# Fitting a nanobody to ribosomal protein uS15

An aspartate sits beside a hydrophobic stretch of helix on small ribosomal subunit protein uS15 from Mycoplasma genitalium, so a nanobody covering this site meets both charge and grease.

Target sequence: MKIDKEQIIKAHQLHKNDVGSVQVQISILTDQIKKLTDHLLANKKDFISKRGLYTKVSKRKRLLKYLKERNIETYRDLIKNLNLRG

Starting nanobody: EVQLVESGGGLVQPGGSLRLSCAASGFTFSSYAMSWVRQAPGKGLEWIGVIIASGYVVYNPSLKSLVTISRDNSKNTLYLQMNSLRAEDTATYYCARLNSGPYGDVSLEPDIWGQGTTVTVSS

Predicted starting complex, target first:
Amino acid sequence: MKIDKEQIIKAHQLHKNDVGSVQVQISILTDQIKKLTDHLLANKKDFISKRGLYTKVSKRKRLLKYLKERNIETYRDLIKNLNLRG
Amino acid sequence: EVQLVESGGGLVQPGGSLRLSCAASGFTFSSYAMSWVRQAPGKGLEWIGVIIASGYVVYNPSLKSLVTISRDNSKNTLYLQMNSLRAEDTATYYCARLNSGPYGDVSLEPDIWGQGTTVTVSS
């Protein structure tokens, strides 16, 4: 059976407001925030990346608030596993 | 020439274990979130989990007790360990890269797929 790329894309497109998709987004943002932070420590005048970092931090904050309101157990577990202060 | 190549599939008896590998090339593997997805014969796709660059994993809750996803960034390899296999775990298993590079937007959409490896659990 050949893979239908559209079906594969749909299977990975968790509903945006689904708890699982929010966990994945927060986790990816946390990795990206760490990498951008490390980059900016070495490249303090990269203002484009600094703006990108602030955007990602803001998005993660909104998603964490959403997750906390929808599933407090998952929120607490994620905060501990990602070493976030919440 | 971005490639993902799965291996380790085959025939296994019920109750058995199997470890699948996914060899990555042509991109900075350590920077991307990766995923395992499976498709049973005649069924739709079922995601198994997503592993982020740091090694943290978000699992499909219905499969969490049966599978372990890991990665070895020094070998550019993604792993799926499956235990206590059942006939319903018969499927083609795919690894996928999420469009999640360190400077890009967060995306849950896979942009690169392997060709898959087939696991058959036969009683």

Every structure and binding effect described here is computed, not measured. Residues are numbered sequentially along each chain, making the aspartate target D31. Substitutions are always in the binder, and each round builds on, and is compared with, the best design so far.

## Round 1: S31K+Y56V+S100D

S31 grazes target K35, Y56 in CDR2 rests on target L78, N81 and L82, and S100 in CDR3 meets target I28. What do two charges and a smaller side chain do?

Result: The design is predicted to bind worse. V56 loses target L78 and D100 approaches the like-charged target D31; either may contribute.

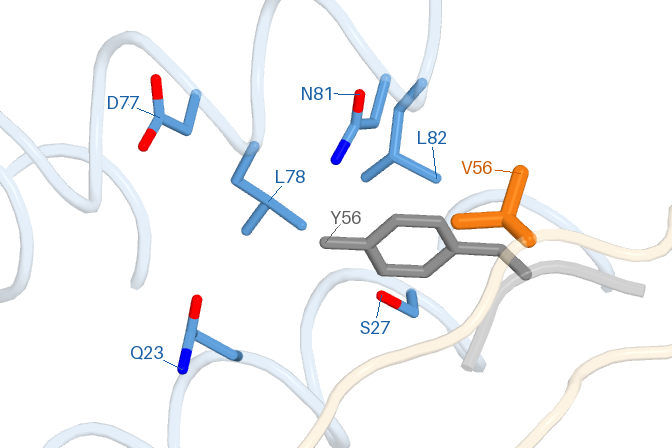
Y56V near target L78, N81 and L82, with the old side chain gray, the new orange and target residues blue. Only one of the repeated predictions is pictured each time, with dashes for its possible hydrogen bonds; only those that persist from model to model count as bonds in the text.

## Round 2: S31M+I52T+Y56F

I52 lies against target S27 and D31. Does a hydroxyl there matter, alongside methionine at 31 and phenylalanine at 56?

Result: Predicted affinity is about unchanged, and nothing is kept. T52 hydrogen-bonds to target D31, while F56 retains tyrosine's contacts, suggesting that the ring's hydroxyl is dispensable.

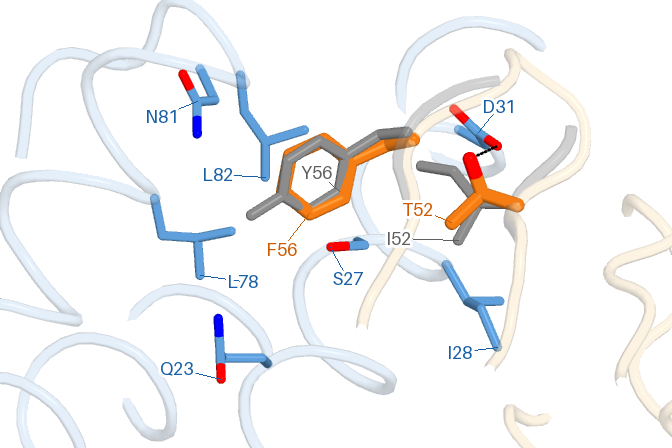
Y56F and I52T near target S27, D31 and L82.

## Round 3: I52V+Y56H+G101H

G101 makes a backbone hydrogen bond with target Q32. What if it and Y56 become histidine while I52 shortens?

Result: Expected affinity stays level, so the starting design remains. H101 keeps the bond, plausibly because it needs no particular side chain.

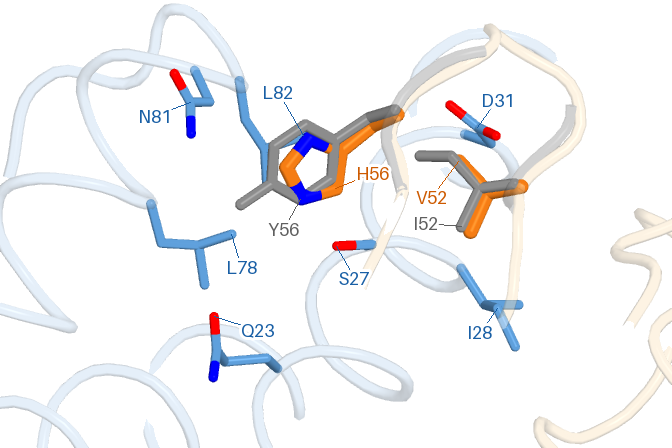
Y56H and I52V near target I28, D31 and L82.

## Round 4: Y56G+S100D

Can the ring on target L78, N81 and L82 go, while the serine on target I28 turns acidic?

Result: This pair is expected to reduce affinity. G56 has no steady contact and D100 finds no charged partner, so the lost packing probably goes uncompensated.

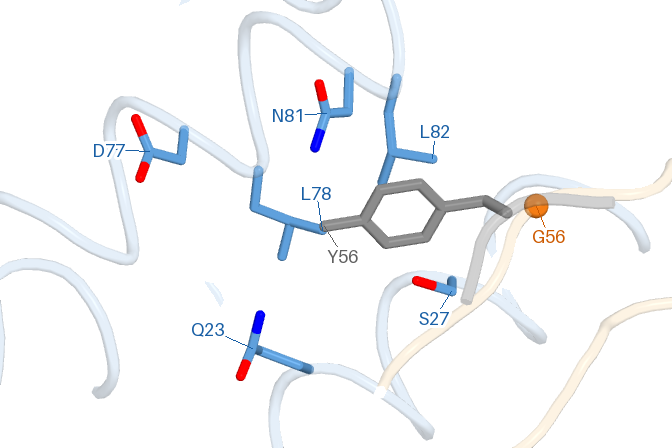
Y56G near target L78, N81 and L82.

## Round 5: S100D+G104V+L108I

In CDR3, S100 touches target I28, G104 has backbone bonds to target Q32 and K56, and L108 contacts target L14, S21, V24 and Q25. How does changing all three fare?

Result: The design is predicted to bind better, and all three carry forward. D100 forms a salt bridge with target K35, perhaps offsetting nearby target D31. V104 keeps the backbone bonds, and I108 meets target H12 and V24. No substitution can be credited alone.

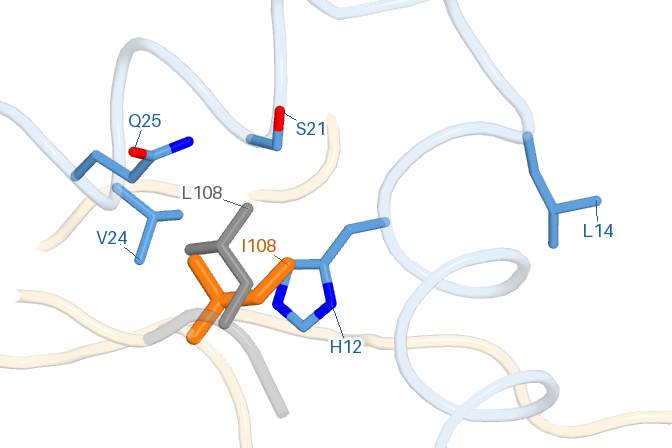
L108I near target H12, L14 and V24.

## Round 6: D100T+V104A

D100 pairs with target K35, and V104 bonds to target Q32 and K56. Will threonine and alanine serve?

Result: Predicted affinity falls. A104 retains its bonds, but T100 touches only target I28, making the missing salt bridge a likely cause.

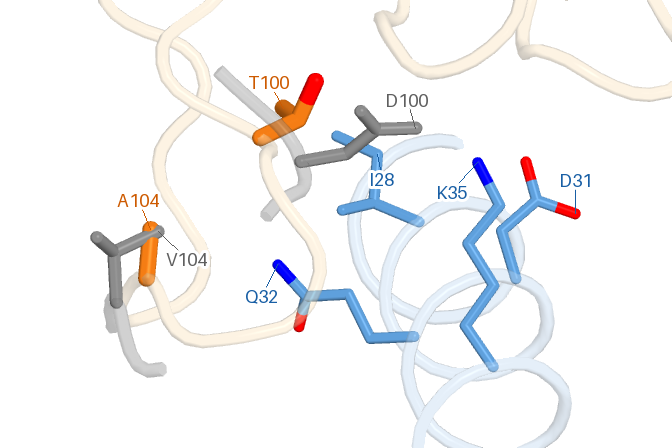
D100T and V104A near target D31, Q32 and K35.

## Round 7: A53S+V57I+S107D

A53 has a backbone bond to target D31, V57 lacks steady contacts, and S107 skims target I28. What follows from enlarging each?

Result: The trio is expected to reduce affinity. S53 hydrogen-bonds to target D31, but packing on target M1, I8 and A11 is lost elsewhere. An acid beside hydrophobic target I28 may be unfavorable.

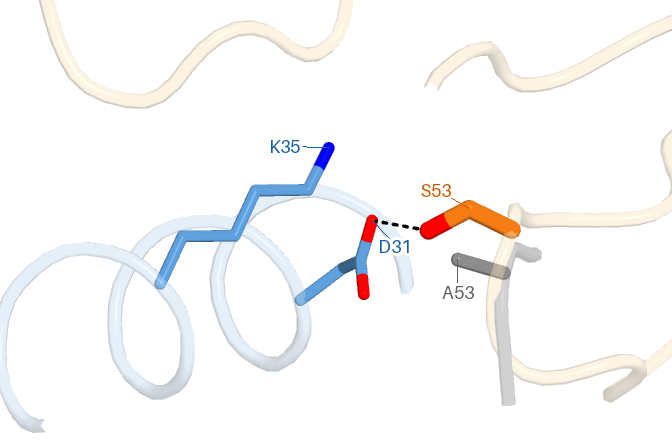
A53S near target D31 and K35.

## Round 8: I52V+Y103G+V104G

Y103 lies on target L36 and hydrogen-bonds to target S49. What if it and V104 become glycine, with I52 trimmed beside target D31?

Result: Worse binding is predicted. G103 has no steady contact and G104 loses its backbone bonds, possibly because adjacent glycines loosen the loop.

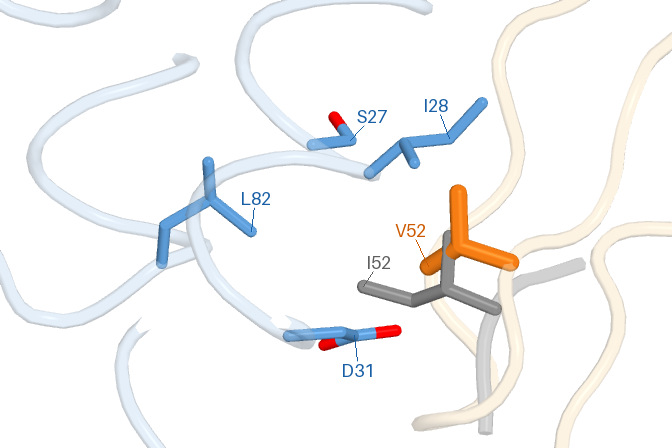
I52V near target S27, I28 and D31.

## Round 9: V58H+P102F+V106Y

V58 contacts target Q23 and V24, P102 target K35 and L36, and V106 target Q25, I28, L29 and K59. Is there room for aromatic rings?

Result: The design is predicted to bind far worse. No reliable pose emerges, so crowding is only a guess.

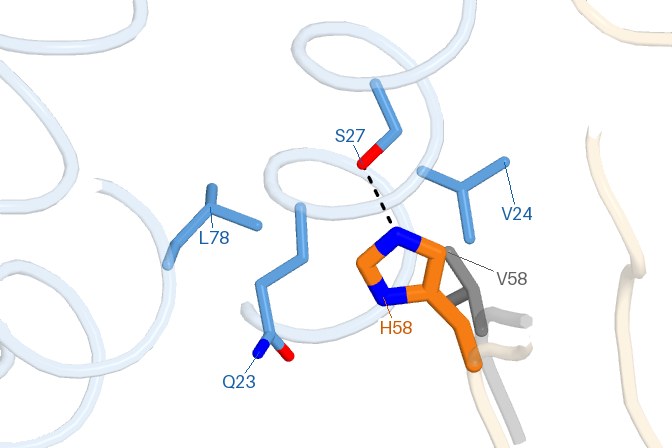
V58H near target Q23 and V24.

## Round 10: Y103Q+I108V

Y103 touches target L36 and S49, and I108 spans target H12 and V24. Do smaller residues suffice?

Result: These substitutions are expected to reduce affinity. Q103 still bonds to target S49 but leaves target L36, and V108 misses target H12. Thinner packing may be responsible.

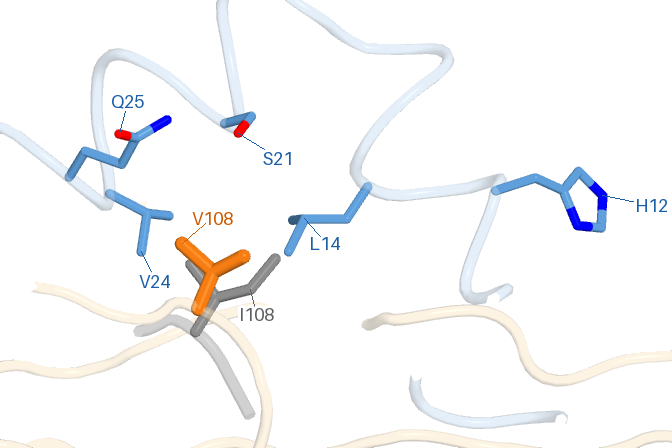
I108V near target H12 and V24.

## Round 11: Y56H+D100T

What happens when the ring on target L78 shrinks and the partner of target K35 becomes neutral?

Result: Modelled affinity drops. H56 loses target L78, and T100 again forfeits the salt bridge, the likelier cause given round 6.

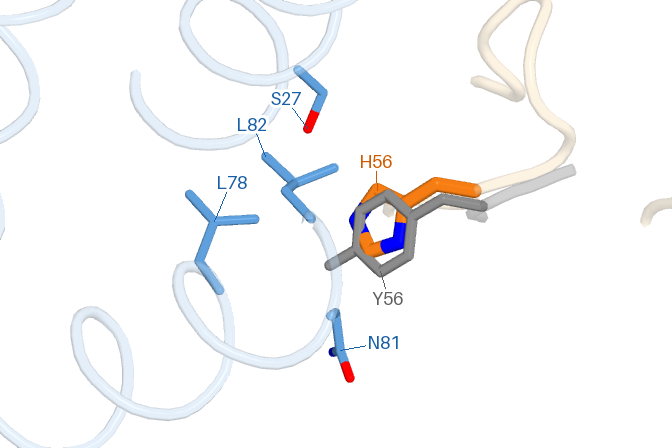
Y56H near target L78, N81 and L82.

## Round 12: L98T+N99S+Y103R

L98 rests on target I28, N99 brushes target Q32, and Y103 covers target L36. Does a more polar CDR3 suit them?

Result: Far worse binding is predicted. T98 hardly reaches target I28, R103 finds no steady partner, and D100 and G101 lose backbone bonds, suggesting a displaced loop.

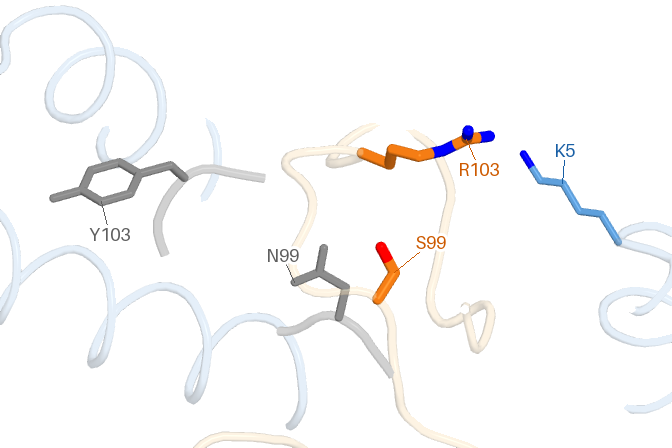
Y103R and N99S with target K5, the old binder laid onto the new pose.

## Round 13: L98V+D100V+I108L

These positions meet target I28, K35 and V24, respectively. Can aliphatic side chains serve at all three?

Result: The set is expected to reduce affinity sharply. Removing the acid precludes its salt bridge, but without a dependable pose the cause stays uncertain.

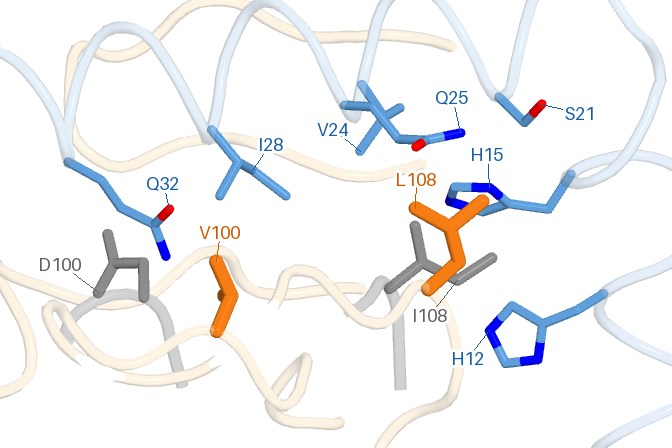
I108L and D100V near target H12, V24 and I28.

## Round 14: S54K+D100W+I108L

S54 lightly touches target D31. Does lysine suit that spot, with tryptophan replacing the partner of target K35 and leucine restored at 108?

Result: Predicted binding is much worse. The binder cannot be placed with confidence, so contacts offer no explanation.

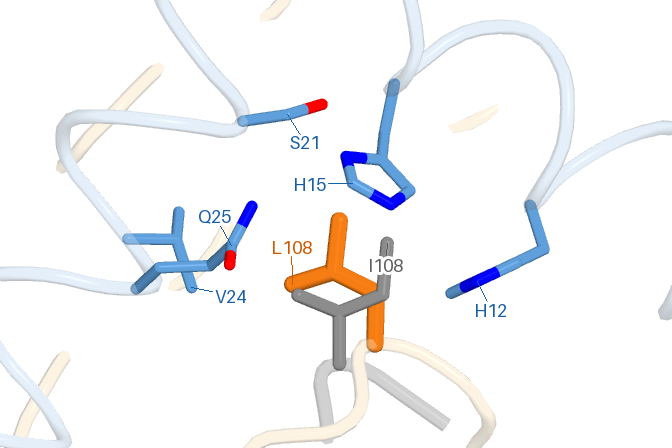
I108L near target H12 and V24.

## Round 15: I52Y+Y103S

I52 sits against target S27 and D31, and Y103 against target L36. What if one gains a ring and the other loses it?

Result: Expected affinity falls steeply, with no trustworthy pose. Smaller residues at 52 still allow docking in earlier rounds, so tyrosine may be too bulky.

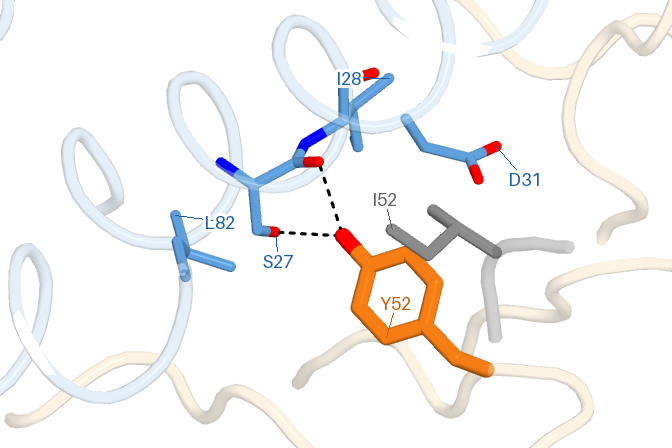
I52Y near target S27 and D31.

## Round 16: A53S+V57I+D105E

A53 bonds to target D31, V57 has no steady partner, and D105 only grazes target Q32 and K56. How does round 7's CDR2 pair fare with a longer acid at 105?

Result: The combination is expected to enhance affinity and is kept. S53 hydrogen-bonds to target D31 and K35, and E105 forms a salt bridge with target K59, although D100 loses its own. The contrast with round 7 points to glutamate's reach, the absence of S107D, or both.

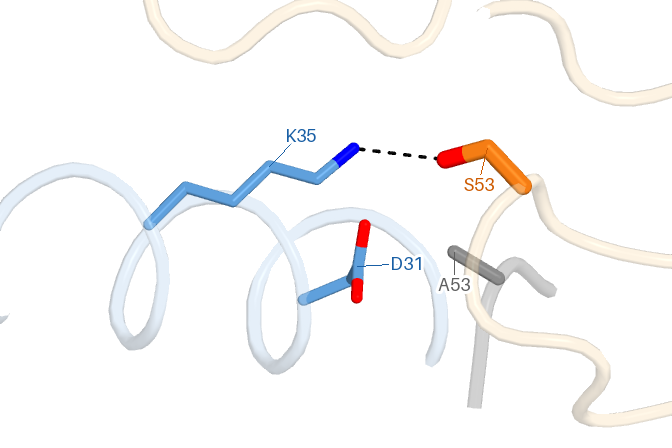
A53S beside target D31 and K35.

## Round 17: Y56G+Y103G

Y56 now contacts target S27, N81 and L82, and Y103 target L36. What does removing both rings do?

Result: The design is predicted to bind better, and both glycines stay. Neither makes much contact, but W47 gains target Q23, I52 gains target T30, and S31 bonds to target K35. The binder may settle differently. Rounds 4 and 8 suggest that these glycines depend on their context.

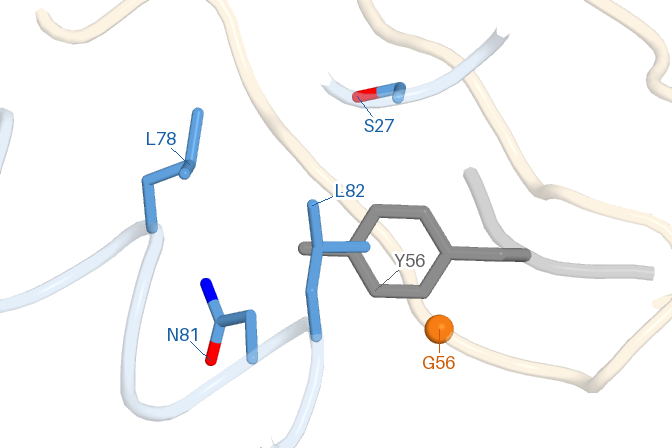
Y56G near target S27, N81 and L82.

## Round 18: S53G+G56F+Y59E

S53 hydrogen-bonds to target D31, G56 skims target N81 and L82, and Y59 has a backbone bond to target Q23. What comes of removing a hydroxyl, restoring a ring and adding an acid?

Result: A large loss of affinity is predicted, and the substitutions are dropped. No credible pose remains to show why.

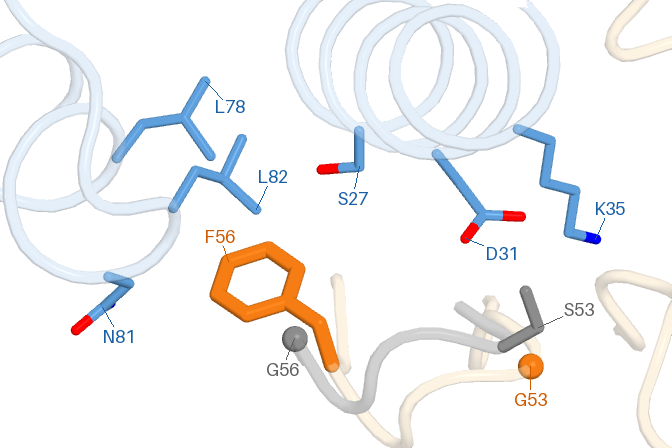
G56F and S53G near target D31, N81 and L82.

## What this target wants

The best design comes from round 17 and carries A53S+Y56G+V57I+S100D+Y103G+G104V+D105E+L108I. It is predicted to bind far better than the start, with moderate confidence in its modelled interface.

Final sequence: EVQLVESGGGLVQPGGSLRLSCAASGFTFSSYAMSWVRQAPGKGLEWIGVIISSGGIVYNPSLKSLVTISRDNSKNTLYLQMNSLRAEDTATYYCARLNDGPGVEVSIEPDIWGQGTTVTVSS

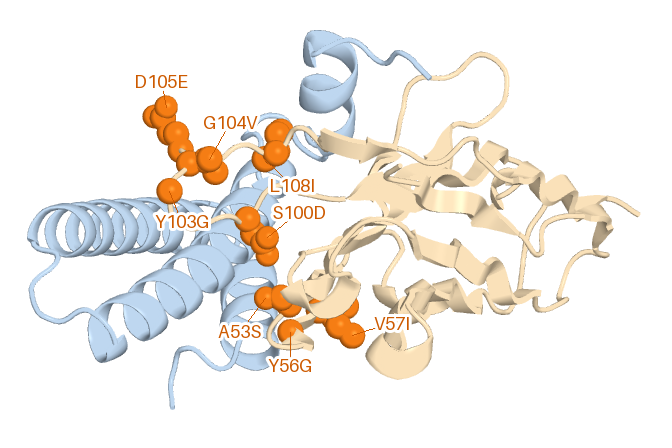
The final complex, with the target pale blue, the binder pale orange and side chains that differ from the start as orange spheres.

The predictions favor aliphatic side chains at binder positions 98, 106 and 108 over target V24, I28 and L29, with I52 alongside and framework L45, W47 and W113 covering the target's N-terminal region. Around target D31 and K35, they favor a small hydrogen-bonding residue at 53 and aspartate at 100, whose salt bridge is present again in the final model. Glutamate at 105 belongs to a favored combination, though its bridge does not persist. G101 and V104 hold target Q32 through backbone bonds.

In this setting, positions 56 and 103 need no rings. The predictions disfavor combinations that remove D100, shrink 98, 104 or 108, or put aromatic bulk at 52, 58, 102 or 106, although none of these substitutions is tested alone.